Antibody Fv designs against a VPA1267 family protein

Target, a VPA1267 family protein from Pseudomonadota: MANGRQLSRENFETFLVWMASKSDQDFQSLESRGVLSRTKVSRECGFSKSSLDQNPHIKKALRTLESELRDRGVLPSLVKRS

Starting Fv, numbered sequentially along each chain: VH: EVQLVESGGGLVQPGKSLKLSCEASGFPLGNHDMHWVRQAPGRGLESVAYIEDETGETKYADAVKGRFTVSRDNAKNLLFLQMNILKSEDTAMYYCARGEGHYSYWGQGTMVTVSS VL: DIQMTQSPSSLPASLGDRVTINCQASQDIFQNLNWYQQKPGKAPKLLIYYANRLADGVPSRFSGSGSGRDSSFTISSLESEDIGSYYCQQSDEEPFTFGPGTKLEIK

Structure prediction before any mutation:
């Protein structure tokens, strides 16, 4: 049985491969309420939503991806934060 | 179109203060992590300061802690670097950069020279 | 802070050569590794992120690989416009620290 660090590394690598396989149209289809649906992302990557939500490397990568998708108009712009 | 423009550099004596500005256009500055990166003449790149979009949390390189303060005015789309107690080793080109994990957008830099 | 090293520090090469630059972190950074090109008098330009993903508009002759502590950057066939300095950067923990750089020159 892999330890938690090994699983976290494997899930992050799986996420990066998944991300590279997607087109802007694919990402647009995953949009929900201005963000990428974590339920759909985790299902497509093949690991639990909890594993996705609690992985600090994936959380940072999703934040970065969403920022880039907003720059390209694939996701809607966010309201300014105070 | 995303643009970053630094200003406020110049020649300053050791022990003095200087405030740098970075004007962002094409995006709301408060929705992104923002960074100051410097490069001494003939040397490599060095991260200086960081401000996180959501929390406004700041972090600093050890060499500048207690002397430099990063801040922002989100309404004016400005990022600032207040530099106090300047030393000759602070002489560098100062770049403003945007990125949550990699810096896709950089300004062209503003030069700070600390010399007697 | 995470310390980054790069080798070589200076790299003379001929046009058409395959060029490889290595980067090492002081701890495991997973794939959180970026590569930048800087030409004299210019701001750095992002080439590679997440160790192996090309930034938009970057030619396919550039590539990266690596995981853990060790990463590498390769130009498959050197062209004259590739002259400049190359920096790796870890993006695992703030502050995102850079390697010391590699100066690539035509010999």
């Amino acid at each position: 049985m892999a330890n938690g660090r090994q699983l976290s590394r494997e899930n992050f690598e799986t996420f990066l491969v998944w991300m590279a396989s997607k087109s802007d149209q694919d990402f647009q289809s995953l949009e929900s309420r201005g963000v990428l649906s974590r339920t759909k992302v985790s299902r497509e990557c093949g690991f639990s939503k909890s594993s996705l939500d609690q992985n600090p490397h994936i959380k940072k990568a999703l934040r970065t991806l969403e920022s880039e998708l907003r720059d390209r108009g694939v996701l809607p712009s966010l309201v300014k934060r105070s | 179109e995303v643009q970053l423009v630094e200003s406020g550099g110049g020649l300053v004596q050791p022990g003095k203060s200087l405030k740098l500005s970075c004007e962002a256009s094409g995006f709301p500055l408060g929705n992104h992590d923002m960074h100051w990166v410097r490069q001494a003449p003939g040397r490599g790149l060095e991260s200086v300061a960081y401000i996180e979009d959501e929390t406004g949390e700041t972090k600093y390189a050890d060499a500048v802690k207690g002397r430099f303060t990063v801040s922002r005015d989100n309404a004016k789309n400005l990022l600032f670097l207040q530099m106090n107690i300047l030393k000759s080793e602070d002489t560098a080109m100062y770049y403003c950069a945007r990125g949550e994990g990699h810096y896709s957008y950089w300004g062209q830099g503003t030069m700070v020279t600390v010399s007697s | 802070d995470i310390q980054m090293t790069q080798s070589p520090s200076s790299l003379p090469a001929s046009l058409g050569d395959r060029v490889t630059i290595n980067c090492q972190a002081s701890q495991d950074i997973f794939q959180n590794l970026n590569w930048y090109q800087q030409k004299p008098g210019k701001a750095p330009k992002l080439l590679i992120y997440y160790a192996n993903r090309l930034a938009d508009g970057v030619p396919s002759r550039f590539s990266g690989s690596g995981s853990g502590r060790d990463s590498s950057f390769t130009i498959s066939s050197l062209e004259s416009e590739d002259i400049g300095s190359y920096y790796c950067q870890q993006s695992d923990e703030e502050p995102f620290t850079f390697g010391p750089g590699t100066k690539l020159e035509i010999k």

All structures and binding effects described here are computed, and none has been measured.

The first design makes the change L:E94S in CDR-L3 (L: and H: mark the binder's light and heavy chains; target residues have no prefix). Our calculations indicate that it is about neutral toward complex formation. The glutamate only grazes K60 and the serine makes no lasting contact, so little appears to be lost. The starting Fv remains the parent sequence.

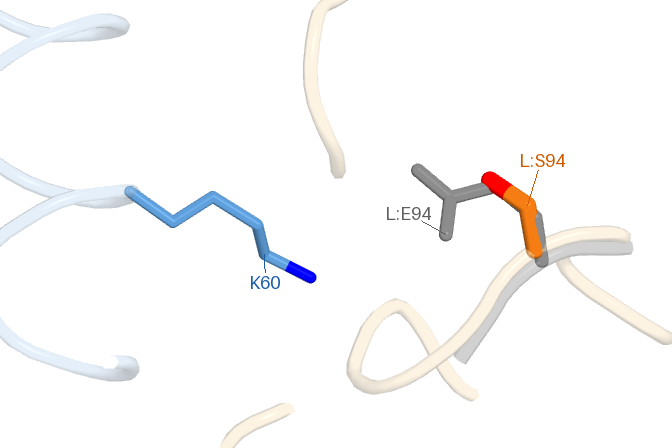
L:E94S near K60, with the old side chain in gray, the new one in orange and the target residue in blue. The close-ups each come from a single predicted structure, whose polar contacts are dashed; the text counts only contacts that most of the models share.

Against the target, the L:D92N variant, also in CDR-L3, is predicted to perform far worse than the parent sequence. The aspartate hydrogen bonds to H57 and makes a backbone hydrogen bond with K60. Asparagine is similar in shape but uncharged, which suggests that the charge matters, although the variant cannot be reliably placed on the target.

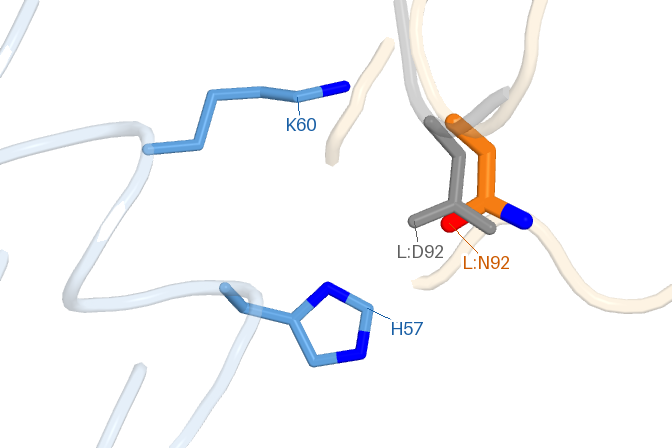
L:D92N laid onto the parent pose, with H57 and K60.

As a result of L:D92Q, predicted affinity decreases sharply. Glutamine removes the same charge beside H57 and K60 and lengthens the side chain. The binding geometry is again uncertain, and the aspartate stays.

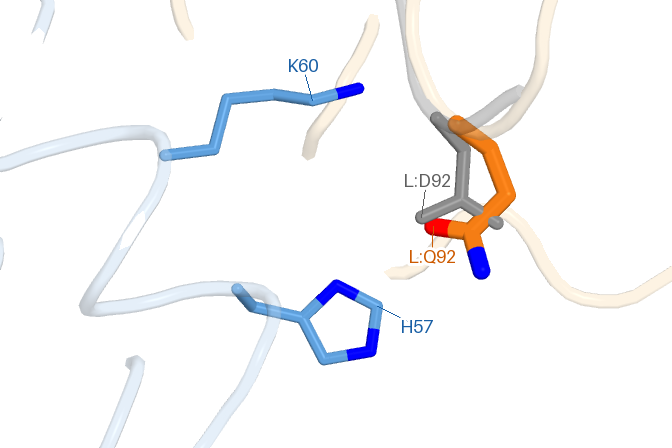
L:D92Q laid onto the parent pose, with H57 and K60.

The binder with H:G101Y in CDR-H3 is expected to underperform the parent sequence. The glycine lies in light contact with T64. A bulky ring may not fit so near the target helix, but there is no dependable structure of the variant to confirm this.

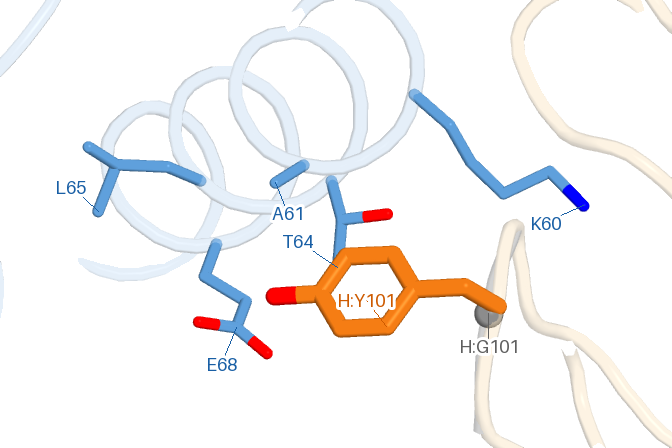
H:G101Y overlaid on the parent pose, with K60, A61, T64, L65 and E68.

Modelled affinity after L:R53D in CDR-L2 is greatly reduced. The arginine only brushes M19 and A20, and the variant's placement is unresolved, so the contacts do not explain the cost of reversing this charge.

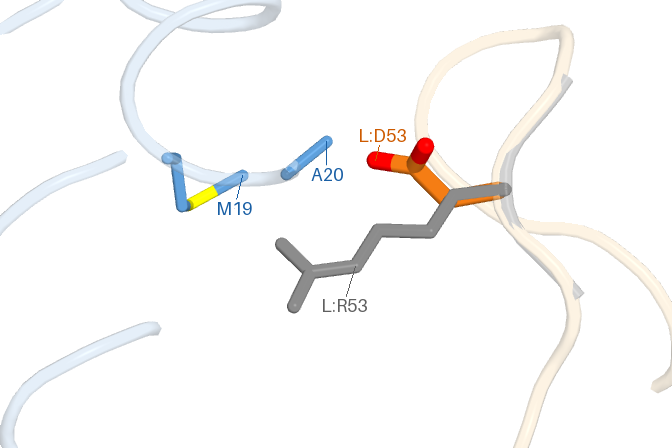
L:R53D overlaid on the parent pose, with M19 and A20.

Predicted binding with L:R53K worsens. Lysine keeps the positive charge near M19 and A20 and costs less than aspartate, though its contacts are also uncertain. Charge may therefore be only part of what arginine contributes.

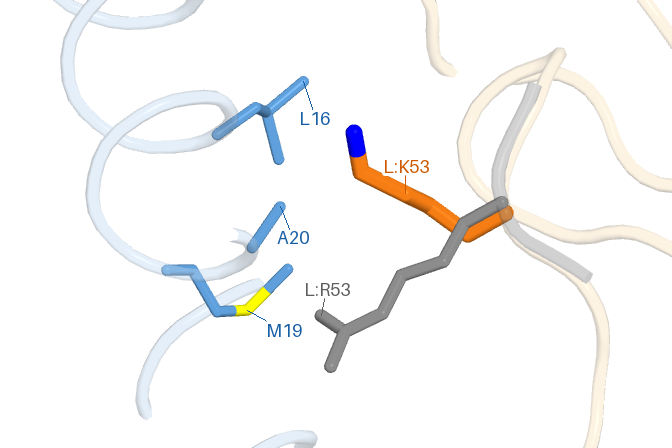
L:R53K with L16, M19 and A20.

Our calculations indicate that L:R53Y strongly disfavors complex formation. No trustworthy binding mode emerges with the neutral ring. Together, the three replacements suggest a preference for a positive side chain, particularly arginine, which stays in the parent sequence.

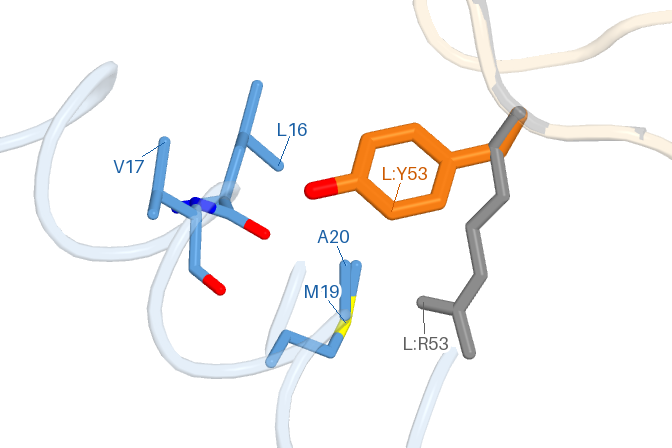
L:R53Y laid onto the parent pose, with L16, V17, M19 and A20.

Against the target, the H:D33Y variant in CDR-H1 is computed to perform much worse than the parent sequence. The aspartate forms a salt bridge with R63, as does H:D53. Tyrosine cannot supply that charge pairing, a likely cause of the loss, though the variant's own contacts cannot be assigned.

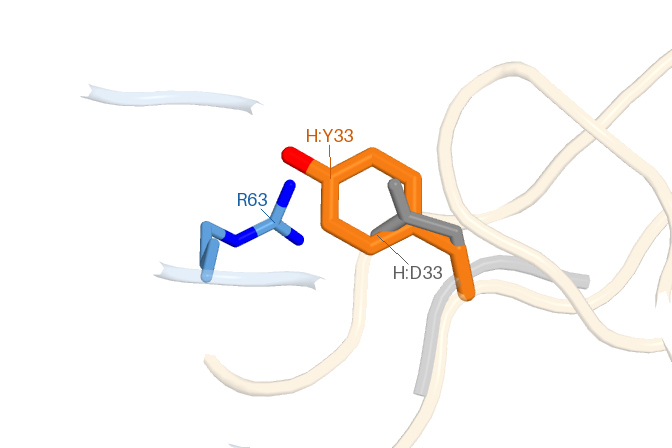
H:D33Y laid onto the parent pose, with R63.

As a result of the framework change L:Y49K, predicted affinity increases greatly. The tyrosine has no persistent contact with the target, whereas the lysine forms a salt bridge with E68. Elsewhere, H:H102 settles against T64 and H:Y105 gains a hydrogen bond to D71, while H:H32 loses its hydrogen bond to S67 and H:E100 eases away from T64. The new charge pair probably drives the gain. This design becomes the parent sequence.

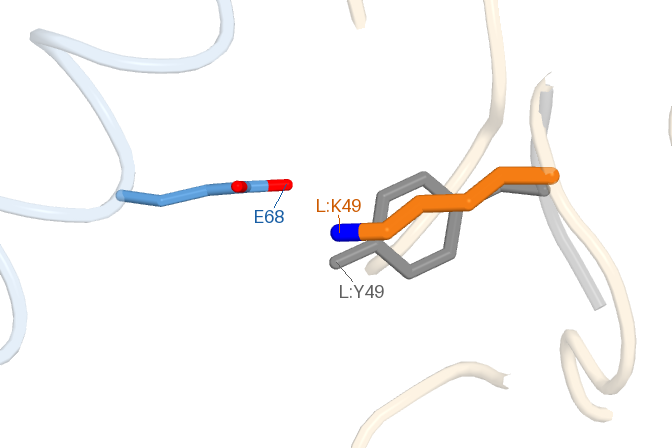
L:Y49K with E68.

The binder with L:D92K is predicted to fall far below the new parent sequence. Lysine keeps the backbone hydrogen bond with K60 and rests against H57, but the hydrogen bond to H57 is gone and a positive charge now sits near K60. As with the two amides, the result points to a need for the carboxylate.

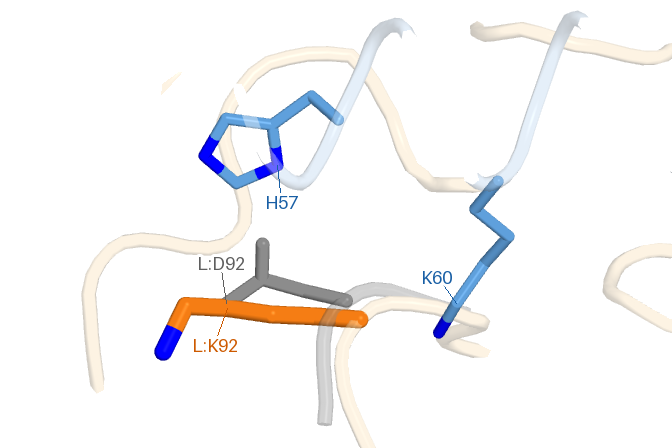
L:D92K with H57 and K60.

Computed affinity after L:Y50G in CDR-L2 is sharply reduced. The tyrosine lies against a hydrophobic patch formed by F12, L16, M19 and A61. Glycine has no side chain and presumably leaves the patch uncovered, although the modelled complex is too uncertain to show this.

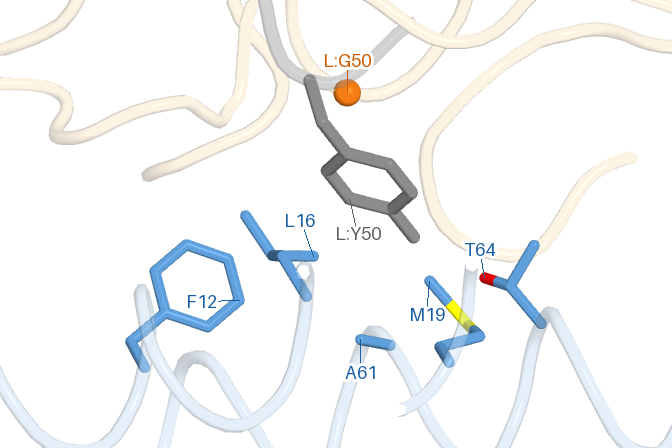
L:Y50G with F12, L16, M19, A61 and T64.

Predicted binding with H:H102Y in CDR-H3 improves. Like histidine, tyrosine sits against T64 and hydrogen bonds to E68, but its larger ring also packs against E68, and H:E100 regains close contact with T64. The added packing plausibly explains the gain, and the change joins L:Y49K in the parent sequence.

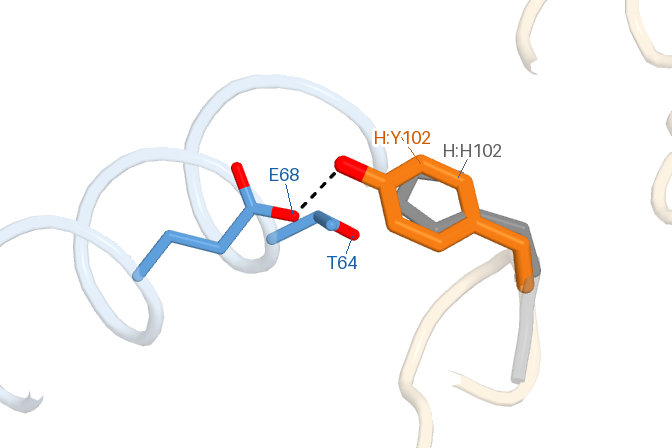
H:H102Y with T64 and E68.

Our calculations indicate that H:R98K in CDR-H3 disfavors complex formation. Lysine preserves the salt bridge with D71, but H:Y105 loses its hydrogen bond to D71 and L:R53 loses its contact with L16. Arginine's broader charged group may help maintain the surrounding geometry, and it is retained.

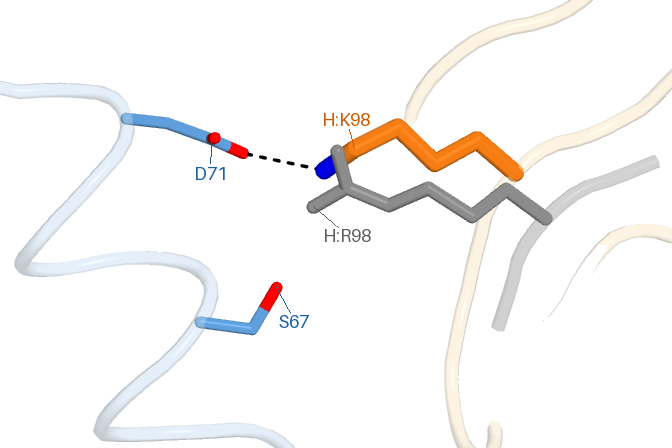
H:R98K with S67 and D71.

Against the target, the H:G101S variant is predicted to perform better than the parent sequence. Glycine only skims K60 and T64, while serine fits against T64 and hydrogen bonds to it, although H:E100 loosens from R63 and T64. Given the earlier tyrosine result, this site seems to suit a small polar side chain. The change is carried forward.

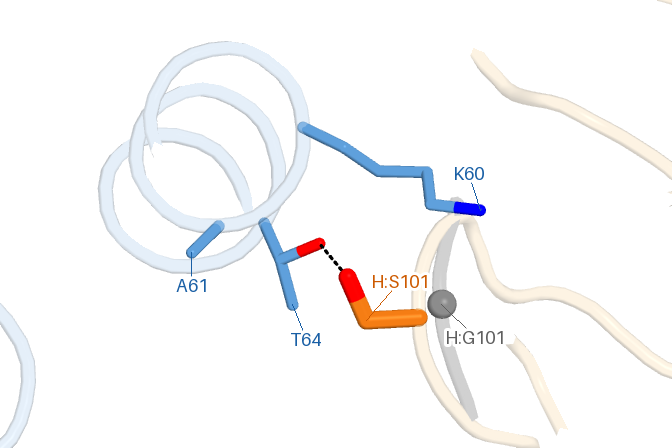
H:G101S with K60, A61 and T64.

With H:E100Q in CDR-H3, expected affinity holds. The glutamate has only glancing contacts with K60, R63, T64 and S67, while glutamine lies closely against K60 and R63. H:H32 recovers its hydrogen bond to S67, but L:Q31 loses its packing with F12 and L:D92 its backbone hydrogen bond with K60. These shifts may cancel, and the parent sequence is kept.

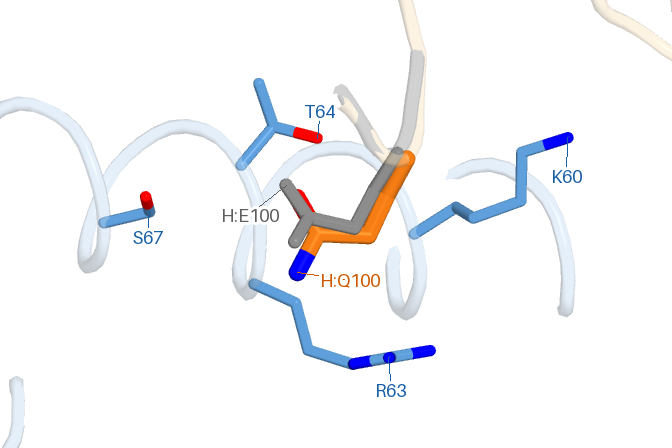
H:E100Q with K60, R63, T64 and S67.

The binder with L:N32H in CDR-L1 roughly matches the parent sequence in predicted affinity. Both side chains contact F12 and hydrogen bond to H57, and histidine adds packing against H57. H:P28, H:N74 and H:N77 pick up contacts with K80, while L:S67 loses a hydrogen bond to R9. The added contacts bring no clear benefit, and the change is not adopted.

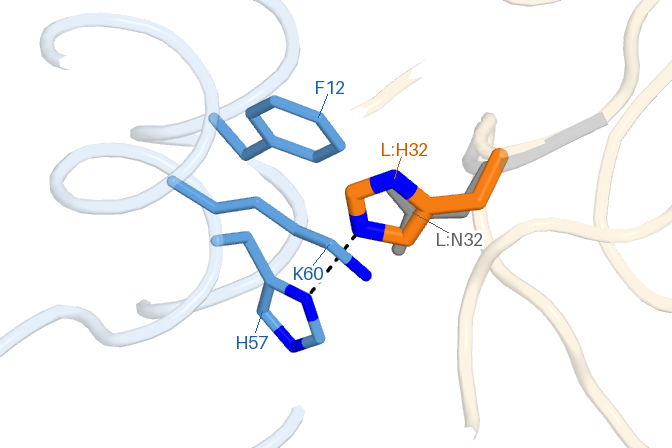
L:N32H with F12, H57 and K60.

The best design carries L:Y49K, H:H102Y and H:G101S. Its interface is modelled with confidence, and it is predicted to bind far better than the starting Fv.

Final sequence: VH: EVQLVESGGGLVQPGKSLKLSCEASGFPLGNHDMHWVRQAPGRGLESVAYIEDETGETKYADAVKGRFTVSRDNAKNLLFLQMNILKSEDTAMYYCARGESYYSYWGQGTMVTVSS VL: DIQMTQSPSSLPASLGDRVTINCQASQDIFQNLNWYQQKPGKAPKLLIKYANRLADGVPSRFSGSGSGRDSSFTISSLESEDIGSYYCQQSDEEPFTFGPGTKLEIK

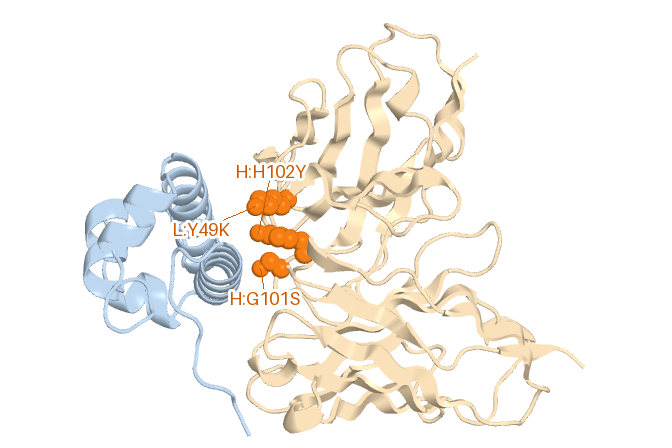
The final complex, with the target in pale blue, the binder in pale orange and the side chains that differ from the start as orange spheres.

The predictions favor a binder that complements the charges along this target's helices. That means aspartate at H:33 facing R63, aspartate at L:92 beside H57 and K60, arginine at H:98 facing D71, and lysine at framework position L:49 reaching E68. In the final model, H:D53 also pairs with R63 and L:D28 with R5 and R9, though neither is tested by a change. L:E94 pairs with K60 there, despite appearing dispensable in the starting Fv.

Among these charges, the predictions favor tyrosine at L:50 over the hydrophobic patch, tyrosine at H:102 against T64 and E68, and a small hydrogen-bonding serine at H:101. They disfavor removing the carboxylate at L:92 or H:33, stripping the ring from L:50 and placing a bulky ring at H:101. Even lysine falls short of arginine at H:98 and L:53, so neither a conservative change nor a lightly contacting position should be assumed safe.